Scientist: The target is a glycosyltransferase from Bacteroidota, possibly just one domain of it: MVDEALIIFIKNPVKGLVKTRLAKDIGEEQALAVYHKLLHHTREVALQVHAARYLFYADDSNYNDEWLASYFTKYCQQGDNLGSKMHHAFETVFGAGHSKAIIIGADCPSVTASHLNDACRQLDDYDVVIGPATDGGYYLLGMSALYPALFEQKSWSKPVLLEETKATCGNLGLSYYLLPTLTDIDDKDDLEREKPGWLR

The starting binder is this nanobody: QVQLQESGGGLVQAGGSLRLSCAASGSISSIYRMGWYRQAPGKEREFVAGINRRGITWYADSVKGRFTISRDNDTVYLQMNSLKPEDTAVYYCAAGVVRSPYGPTPYDYWGQGTQVTVSS

Predicted starting complex, target first:
């Protein structure tokens, strides 16, 4: 068993149920197409990471999609909010015996395998690794042991999340490493700014 | 079992310097991090500085640039420069042992503390 776990949170790509803010600007069909491309990117990146791969679906797990079960262990997200869902996912992978774990979503078109592999390397030296998002949250969170306080009393989906997470590290005396800041795709402005050819 | 003994506290004028020491003894091979916390009267205990086995150091914002943590084998030091009355506190040495994947505490063992008083 490898020391590293990569946790990936996704939704099944169902029209009208994904990228709903983006869909307001460009329509549900185009928003779904963008989400498919983000999933493809995230899957290709994940396959280049030296880690055990754990895929958690926001809805029902799907054994007939492109996330082959030979490469991804599949679960459903469990919890009342994003914090409790992430807590459960980290608890699952640490319970399986991994000594380092990182989590990403499928919203960041510029994340690369180099970012993920660096996050895992930094966990040899730091307690926590954070990939900051331009919106004031993060695209990646990693830790070398389970710290439940990182998932408690946080302003999920708000621009203060990164600072709240850093403050928790400070209060617990945890070291943390910051990866480069990247942009998640949530609305039309994010899509316009990122404009990679493959995403359109 | 790990025992931690602080020394080097005392009274100092604002702008002065002190060096705290923390000697670890006992089952010290399992220590992967050490650090300093402080507690002022009427306040919660707060993190000051940490150091791990790889030599990575990190600091609370309130002490960055003024305090330096260092280690020589099983002894950890806190060099405190440009001291302010606000630094007045009992300073505690702390040690974290082998990481546990299930509900770890960052620091498992604590010293008795050493008083630092900075007069204006």
């Amino acid at each position: 068993m490898v020391d590293e776990a990569l946790i990936i949170f996704i939704k099944n790509p169902v029209k009208g149920l994904v990228k709903t803010r983006l869909a307001k600007d460009i329509g549900e069909e185009q928003a779904l197409a963008v989400y498919h491309k983000l999933l493809h990117h995230t899957r290709e990146v994940a396959l280049q990471v030296h880690a055990a791969r754990y895929l958690f679906y926001a809805d029902d797990s799907n054994y007939n999609d492109e996330w082959l079960a030979s490469y991804f262990t599949k679960y459903c997200q469990q919890g009342d909010n994003l914090g409790s869902k992430m807590h459960h996912a980290f608890e699952t992978v640490f319970g399986a015996g991994h000594s380092k774990a990182i989590i990403i979503g499928a919203d960041c078109p510029s994340v690369t395998a180099s970012h993920l592999n660096d996050a895992c390397r930094q966990l040899d030296d730091y307690d926590v690794v954070i990939g900051p998002a331009t919106d004031g949250g993060y695209y990646l969170l990693g830790m070398s042991a389970l710290y439940p306080a990182l998932f408690e009393q946080k302003s999920w989906s708000k621009p203060v999340l990164l600072e709240e997470t850093k403050a928790t590290c400070g209060n617990l005396g945890l070291s943390y490493y910051l990866l480069p800041t990247l942009t998640d795709i949530d609305d039309k402005d994010d899509l316009e700014r990122e404009k990679p050819g493959w995403l359109r | 079992q790990v025992q931690l003994q602080e020394s080097g506290g005392g009274l100092v004028q604002a702008g002065g310097s002190l060096r705290l020491s923390c000697a670890a003894s006992g089952s010290i091979s399992s220590i992967y991090r050490m650090g300093w916390y402080r507690q002022a009267p009427g306040k919660e205990r707060e993190f000051v500085a940490g150091i791990n086995r790889r030599g990575i150091t990190w600091y609370a914002d309130s002490v960055k640039g003024r305090f330096t943590i260092s280690r020589d084998n099983d002894t950890v030091y806190l060099q405190m420069n440009s001291l302010k009355p606000e630094d007045t506190a009992v300073y505690y040495c702390a040690a974290g042992v082998v990481r546990s994947p299930y509900g770890p505490t960052p620091y498992d063992y604590w010293g008795q503390g050493t008083q630092v008083t900075v007069s204006s």

Numbering runs sequentially along each chain, with no antibody scheme. How does the nanobody sit?

Colleague: Its R33 in CDR1 and R54 in CDR2 form salt bridges with the target's D127 and D125, and N52 hydrogen-bonds to the D125 backbone. Framework residues Y37 and F47, W58 in CDR2, and P106 and Y107 in CDR3 gather around the target's L172 to S175. These structures, and every change in binding, are computed predictions rather than measurements.

Scientist: Taking that as the template, what about substituting Y to N at position 32 and W to N at position 58?

Colleague: That mutant is strongly disfavored by the calculation, with no reliable placement. The binder's Y32 only grazes the target's D127, but W58 hydrogen-bonds to the G173 backbone and lies against L174 and S175. Losing that broad ring is the likelier cause, though the pair cannot be separated.

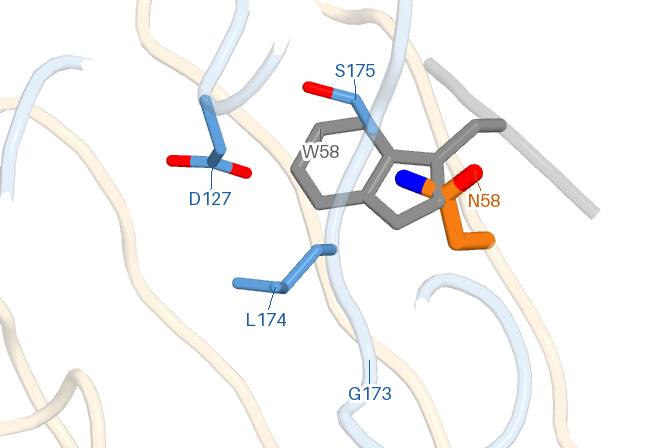
W to N at 58 near target D127, G173, L174 and S175, with the old side chain gray, the new one orange and target residues blue. Each close-up shows one of several predicted models, with close polar atoms joined by dashes; the text goes by what most predictions agree on, which may be fewer bonds.

Scientist: And in CDR3, Y to Q at position 102 with Y to L at position 107?

Colleague: The calculation heavily disfavors it, and no dependable pose emerges. Y102 just brushes the target's G95, whereas Y107 rests on G173 and hydrogen-bonds to its backbone. Leucine's side chain cannot make that bond, which may contribute.

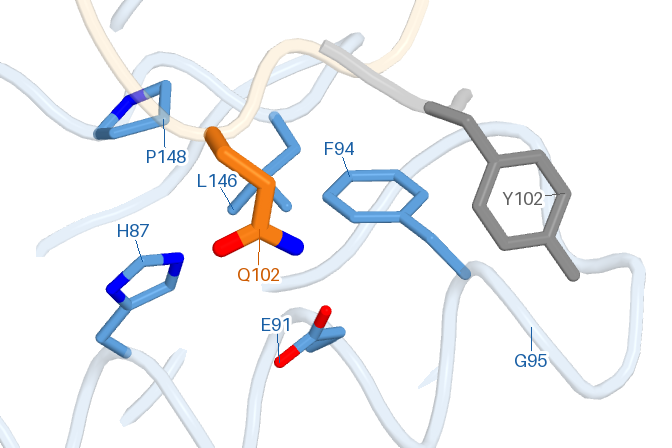
Y to Q at 102, overlaid on the template's pose, near target F94, G95 and L146.

Scientist: What does P to V at position 104 do?

Colleague: It is strongly disfavored, leaving the pose uncertain. P104 has no consistent target contact here, so contacts don't explain this. Proline restricts the backbone and may hold CDR3 in shape.

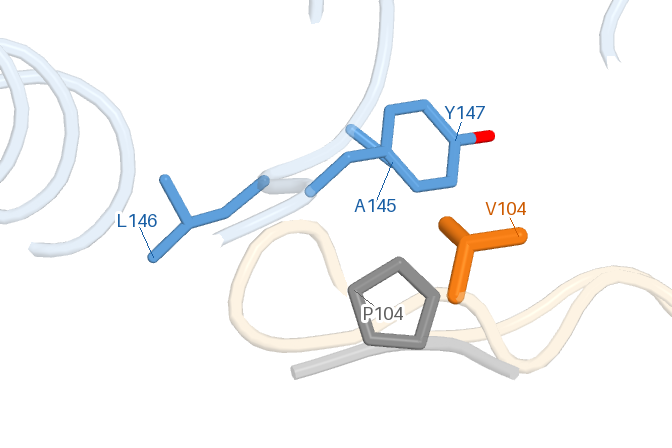
P to V at 104, overlaid on the template's pose, beside target A145, L146 and Y147.

Scientist: How about R to V at position 33 and G to D at position 103?

Colleague: Strongly disfavored, without a trustworthy pose. Valine cannot replace R33's salt bridge to the target's D127. Meanwhile G103, which skims the target's L146, gives way to a charged residue near a hydrophobic one. Either could hurt.

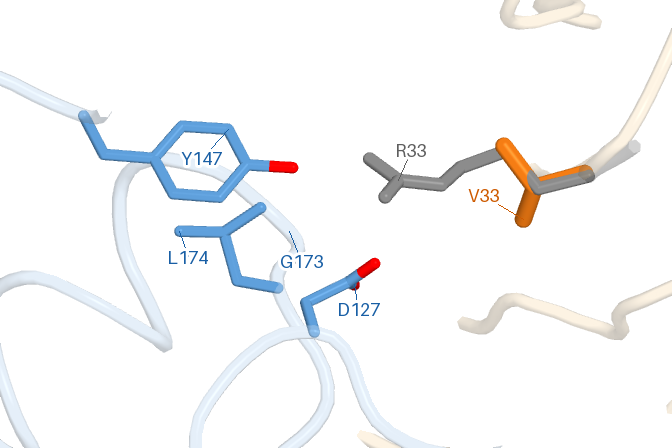
R to V at 33, overlaid on the template's pose, near target D127 and Y147.

Scientist: And R to T at position 33, with S to G at position 100?

Colleague: This too is sharply disfavored and cannot be placed reliably. S100 hardly meets the target's A145. Both mutants lacking R33 give up the positive charge facing D127, suggesting it matters, though each carries another substitution.

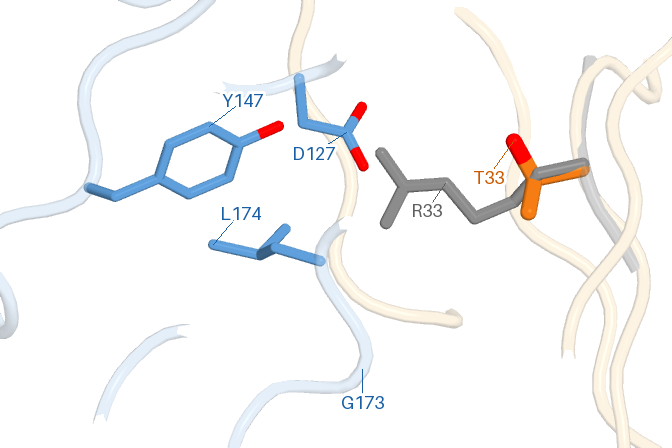
R to T at 33, overlaid on the template's pose, near target D127 and Y147.

Scientist: What happens with I to Y at position 56?

Colleague: The calculation disfavors it by a wide margin and settles on no pose. I56, in CDR2, nestles against the target's D125 and Y126. A long, rigid aromatic side chain may not fit there.

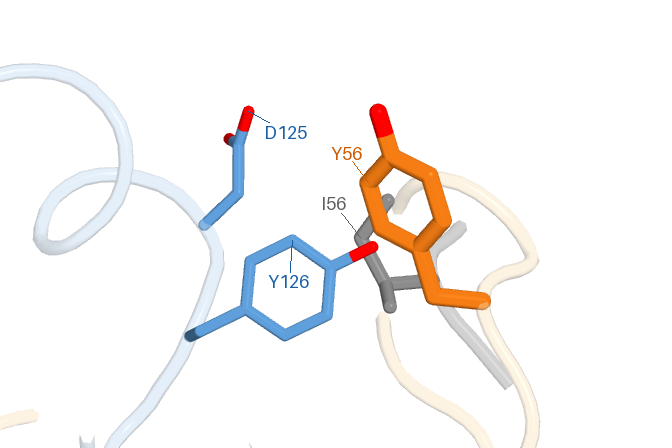
I to Y at 56 beside target D125 and Y126.

Scientist: Take P to S at position 101 and Y to S at position 102.

Colleague: The pair is strongly disfavored, and its placement is unclear. P101 lightly touches the target's F94 and L146, and Y102 its G95. Such faint contacts explain little, but serines might loosen the loop.

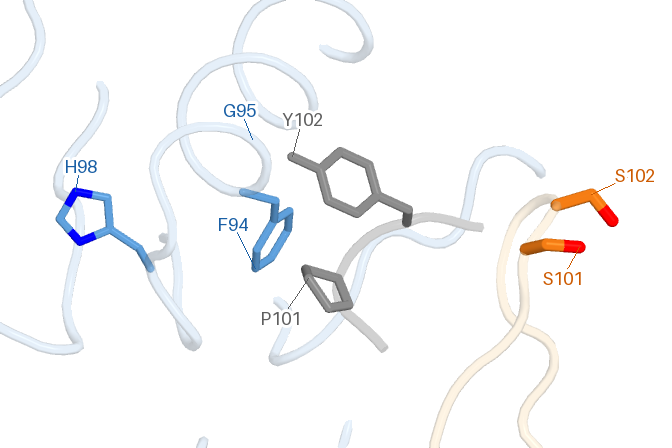
P to S at 101 and Y to S at 102, overlaid on the template's pose, near target F94, G95 and H98.

Scientist: What of Y to H at position 102 and P to S at position 104?

Colleague: Heavily disfavored, with no convincing pose. Neither original residue has much target contact. Since replacing P104 alone is already costly, the missing proline could be enough.

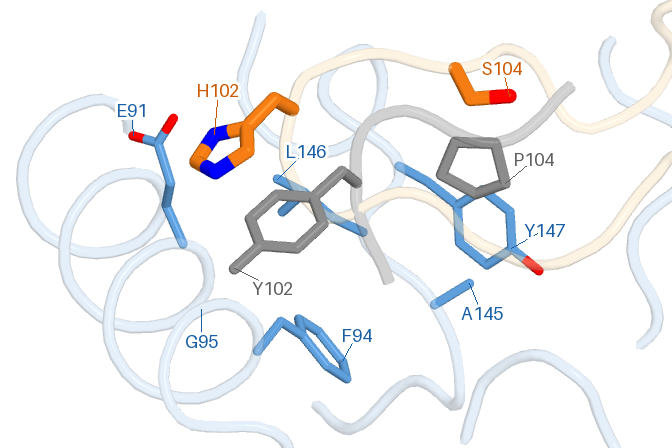
Y to H at 102 and P to S at 104 near target F94, G95, A145 and L146.

Scientist: And Y to F at position 32 with G to A at position 103?

Colleague: This mutant is favored by the calculation and becomes the template. F32 grazes the target's D127 as tyrosine does, and A103 loses glycine's faint touch on L146, so their own contacts don't explain the gain. Alanine may steady CDR3: the binder's P104 now lies against the target's A145 to Y147, while P101 meets F94 and shares a backbone hydrogen bond with L146. Neither substitution can be credited alone.

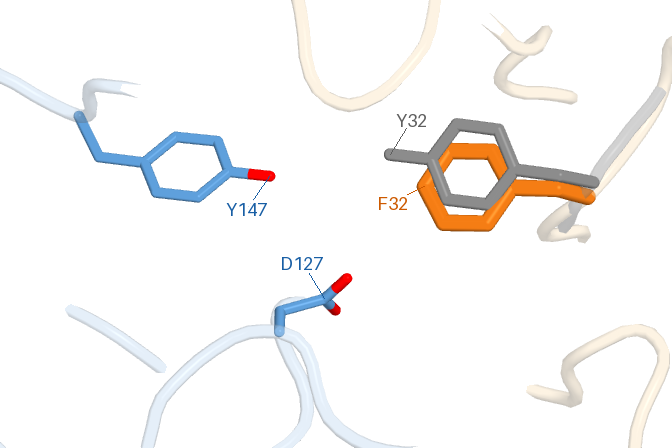
Y to F at 32 near target D127 and Y147.

Scientist: From there, N to D at position 52 and P to L at position 104?

Colleague: The calculation strongly disfavors that, and the pose becomes unreliable. N52 hydrogen-bonds to the backbone of the target's D125, and aspartate brings negative charge to an acidic patch. Leucine also removes the proline lying along A145 to Y147. Both are plausible costs.

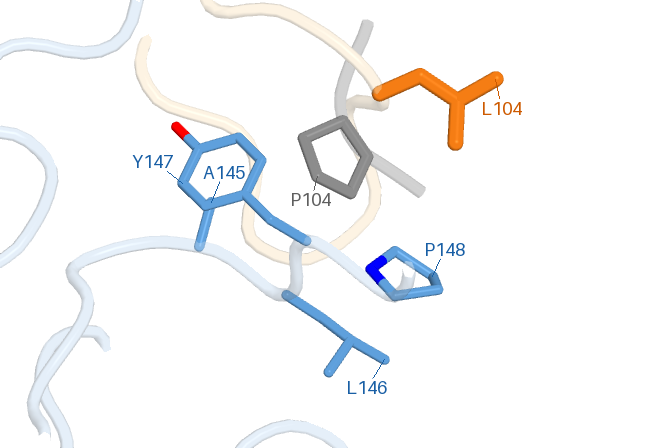
P to L at 104 beside target A145, L146, Y147 and P148.

Scientist: What about Y to W at position 107?

Colleague: The calculation is essentially indifferent, so the template keeps tyrosine. Tryptophan still covers the target's G173, while the hydrogen bond moves from the G173 backbone to that of L172. It looks like an even trade.

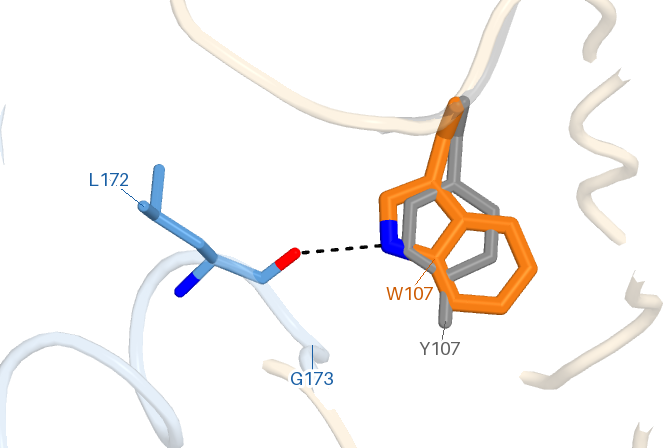
Y to W at 107 beside target L172 and G173.

Scientist: And W to M at position 58 with P to L at position 101?

Colleague: That is strongly disfavored. M58 still lies against the target's L174 and S175 but has no ring NH to bond with the G173 backbone. L101 keeps the backbone bond to L146 yet loses F94. The binder's Y107 also lets go of G173, so the damage seems to spread.

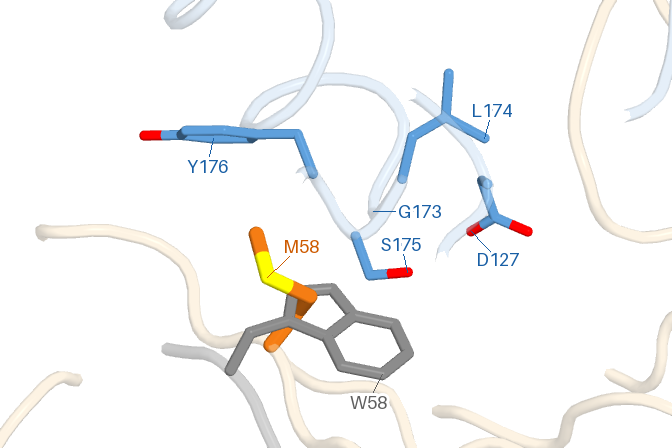
W to M at 58 near target G173, L174 and S175.

Scientist: How do F to L at position 32 and Y to H at position 107 fare?

Colleague: They are disfavored by the calculation. L32 loses the light touch on the target's D127, and H107 only skims G173, without the hydrogen bond. Both side chains may be too short.

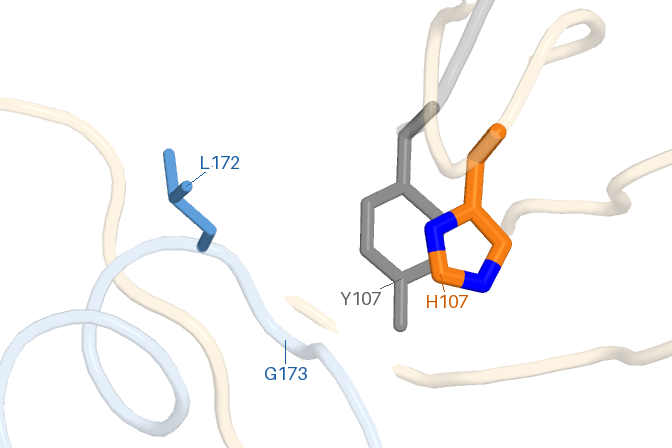
Y to H at 107 beside target L172 and G173.

Scientist: What about I to L at position 56 with Y to W at position 107?

Colleague: The calculation favors this pair, making it the new template. L56 keeps the target's Y126 but leaves D125, W107 bonds to the L172 backbone, and the binder's R54 gains packing against D124. Since W107 alone is neutral, leucine or the combination appears responsible, perhaps by letting CDR2 settle differently.

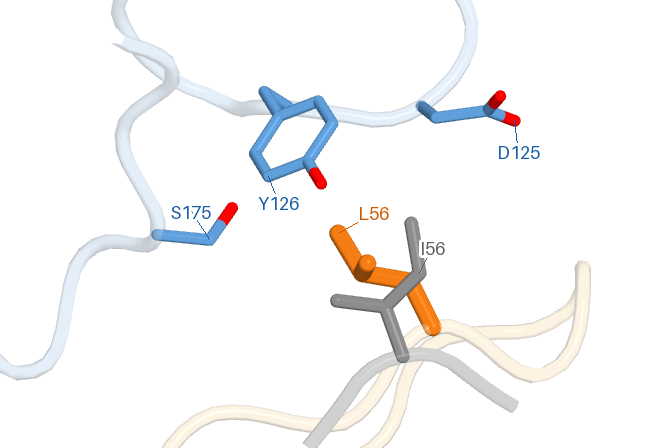
I to L at 56 near target D125, Y126 and S175.

Scientist: And F to W at position 32?

Colleague: It is favored, and the template takes it on. Phenylalanine brushes only the target's D127, while tryptophan also reaches D124 and D125. The larger ring may cover this patch better, though the contacts remain light.

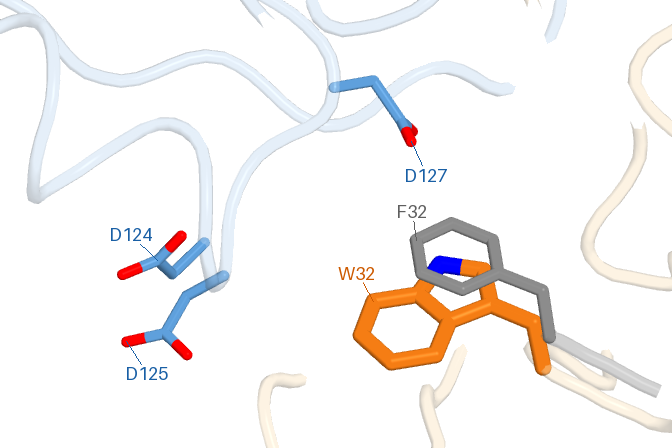
F to W at 32 near target D124, D125 and D127.

Scientist: What about L to I at position 56 with P to M at position 101?

Colleague: The calculation sees little difference, and the template stands. I56 regains the target's D125, and M101 preserves both the F94 packing and the L146 backbone bond. So leucine's edge at 56 is uncertain, and proline at 101 seems replaceable.

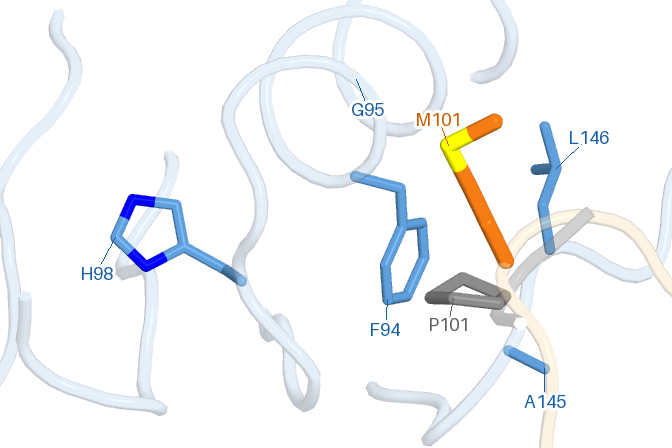
P to M at 101 near target F94 and L146.

Scientist: Which design comes out best?

Colleague: The one carrying W32, L56, A103 and W107. The calculation strongly favors it over the start and models its interface with confidence.

Its sequence is: QVQLQESGGGLVQAGGSLRLSCAASGSISSIWRMGWYRQAPGKEREFVAGINRRGLTWYADSVKGRFTISRDNDTVYLQMNSLKPEDTAVYYCAAGVVRSPYAPTPWDYWGQGTQVTVSS

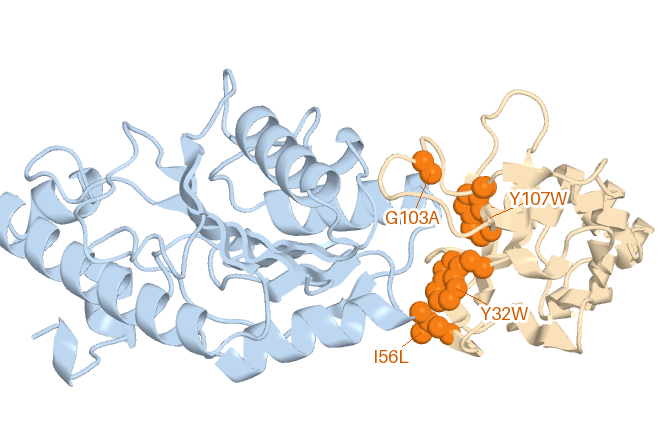
The whole final complex, with the target pale blue, the binder pale orange and side chains that differ from the start as orange spheres.

Scientist: So what does this target want from a binder?

Colleague: Facing the target's acidic D124, D125 and D127, the predictions favor arginines at 33 and 54, a neutral hydrogen-bonding N52 and a large aromatic at 32. Against its Y126, they favor leucine or isoleucine at 56. Along its L172 to S175, they favor large rings that pack and hydrogen-bond to the backbone: W58 and tryptophan or tyrosine at 107, supported by Y37, F47 and P106. Near its F94 and L146, they favor proline or methionine at 101, with Y102, a small residue at 103 and P104.

The clearest things to avoid are tyrosine at 56 and replacing P104. Removing R33, shrinking 58 or 107, and adding aspartate at 52 or 103 also look unfavorable, though that evidence comes only from paired substitutions.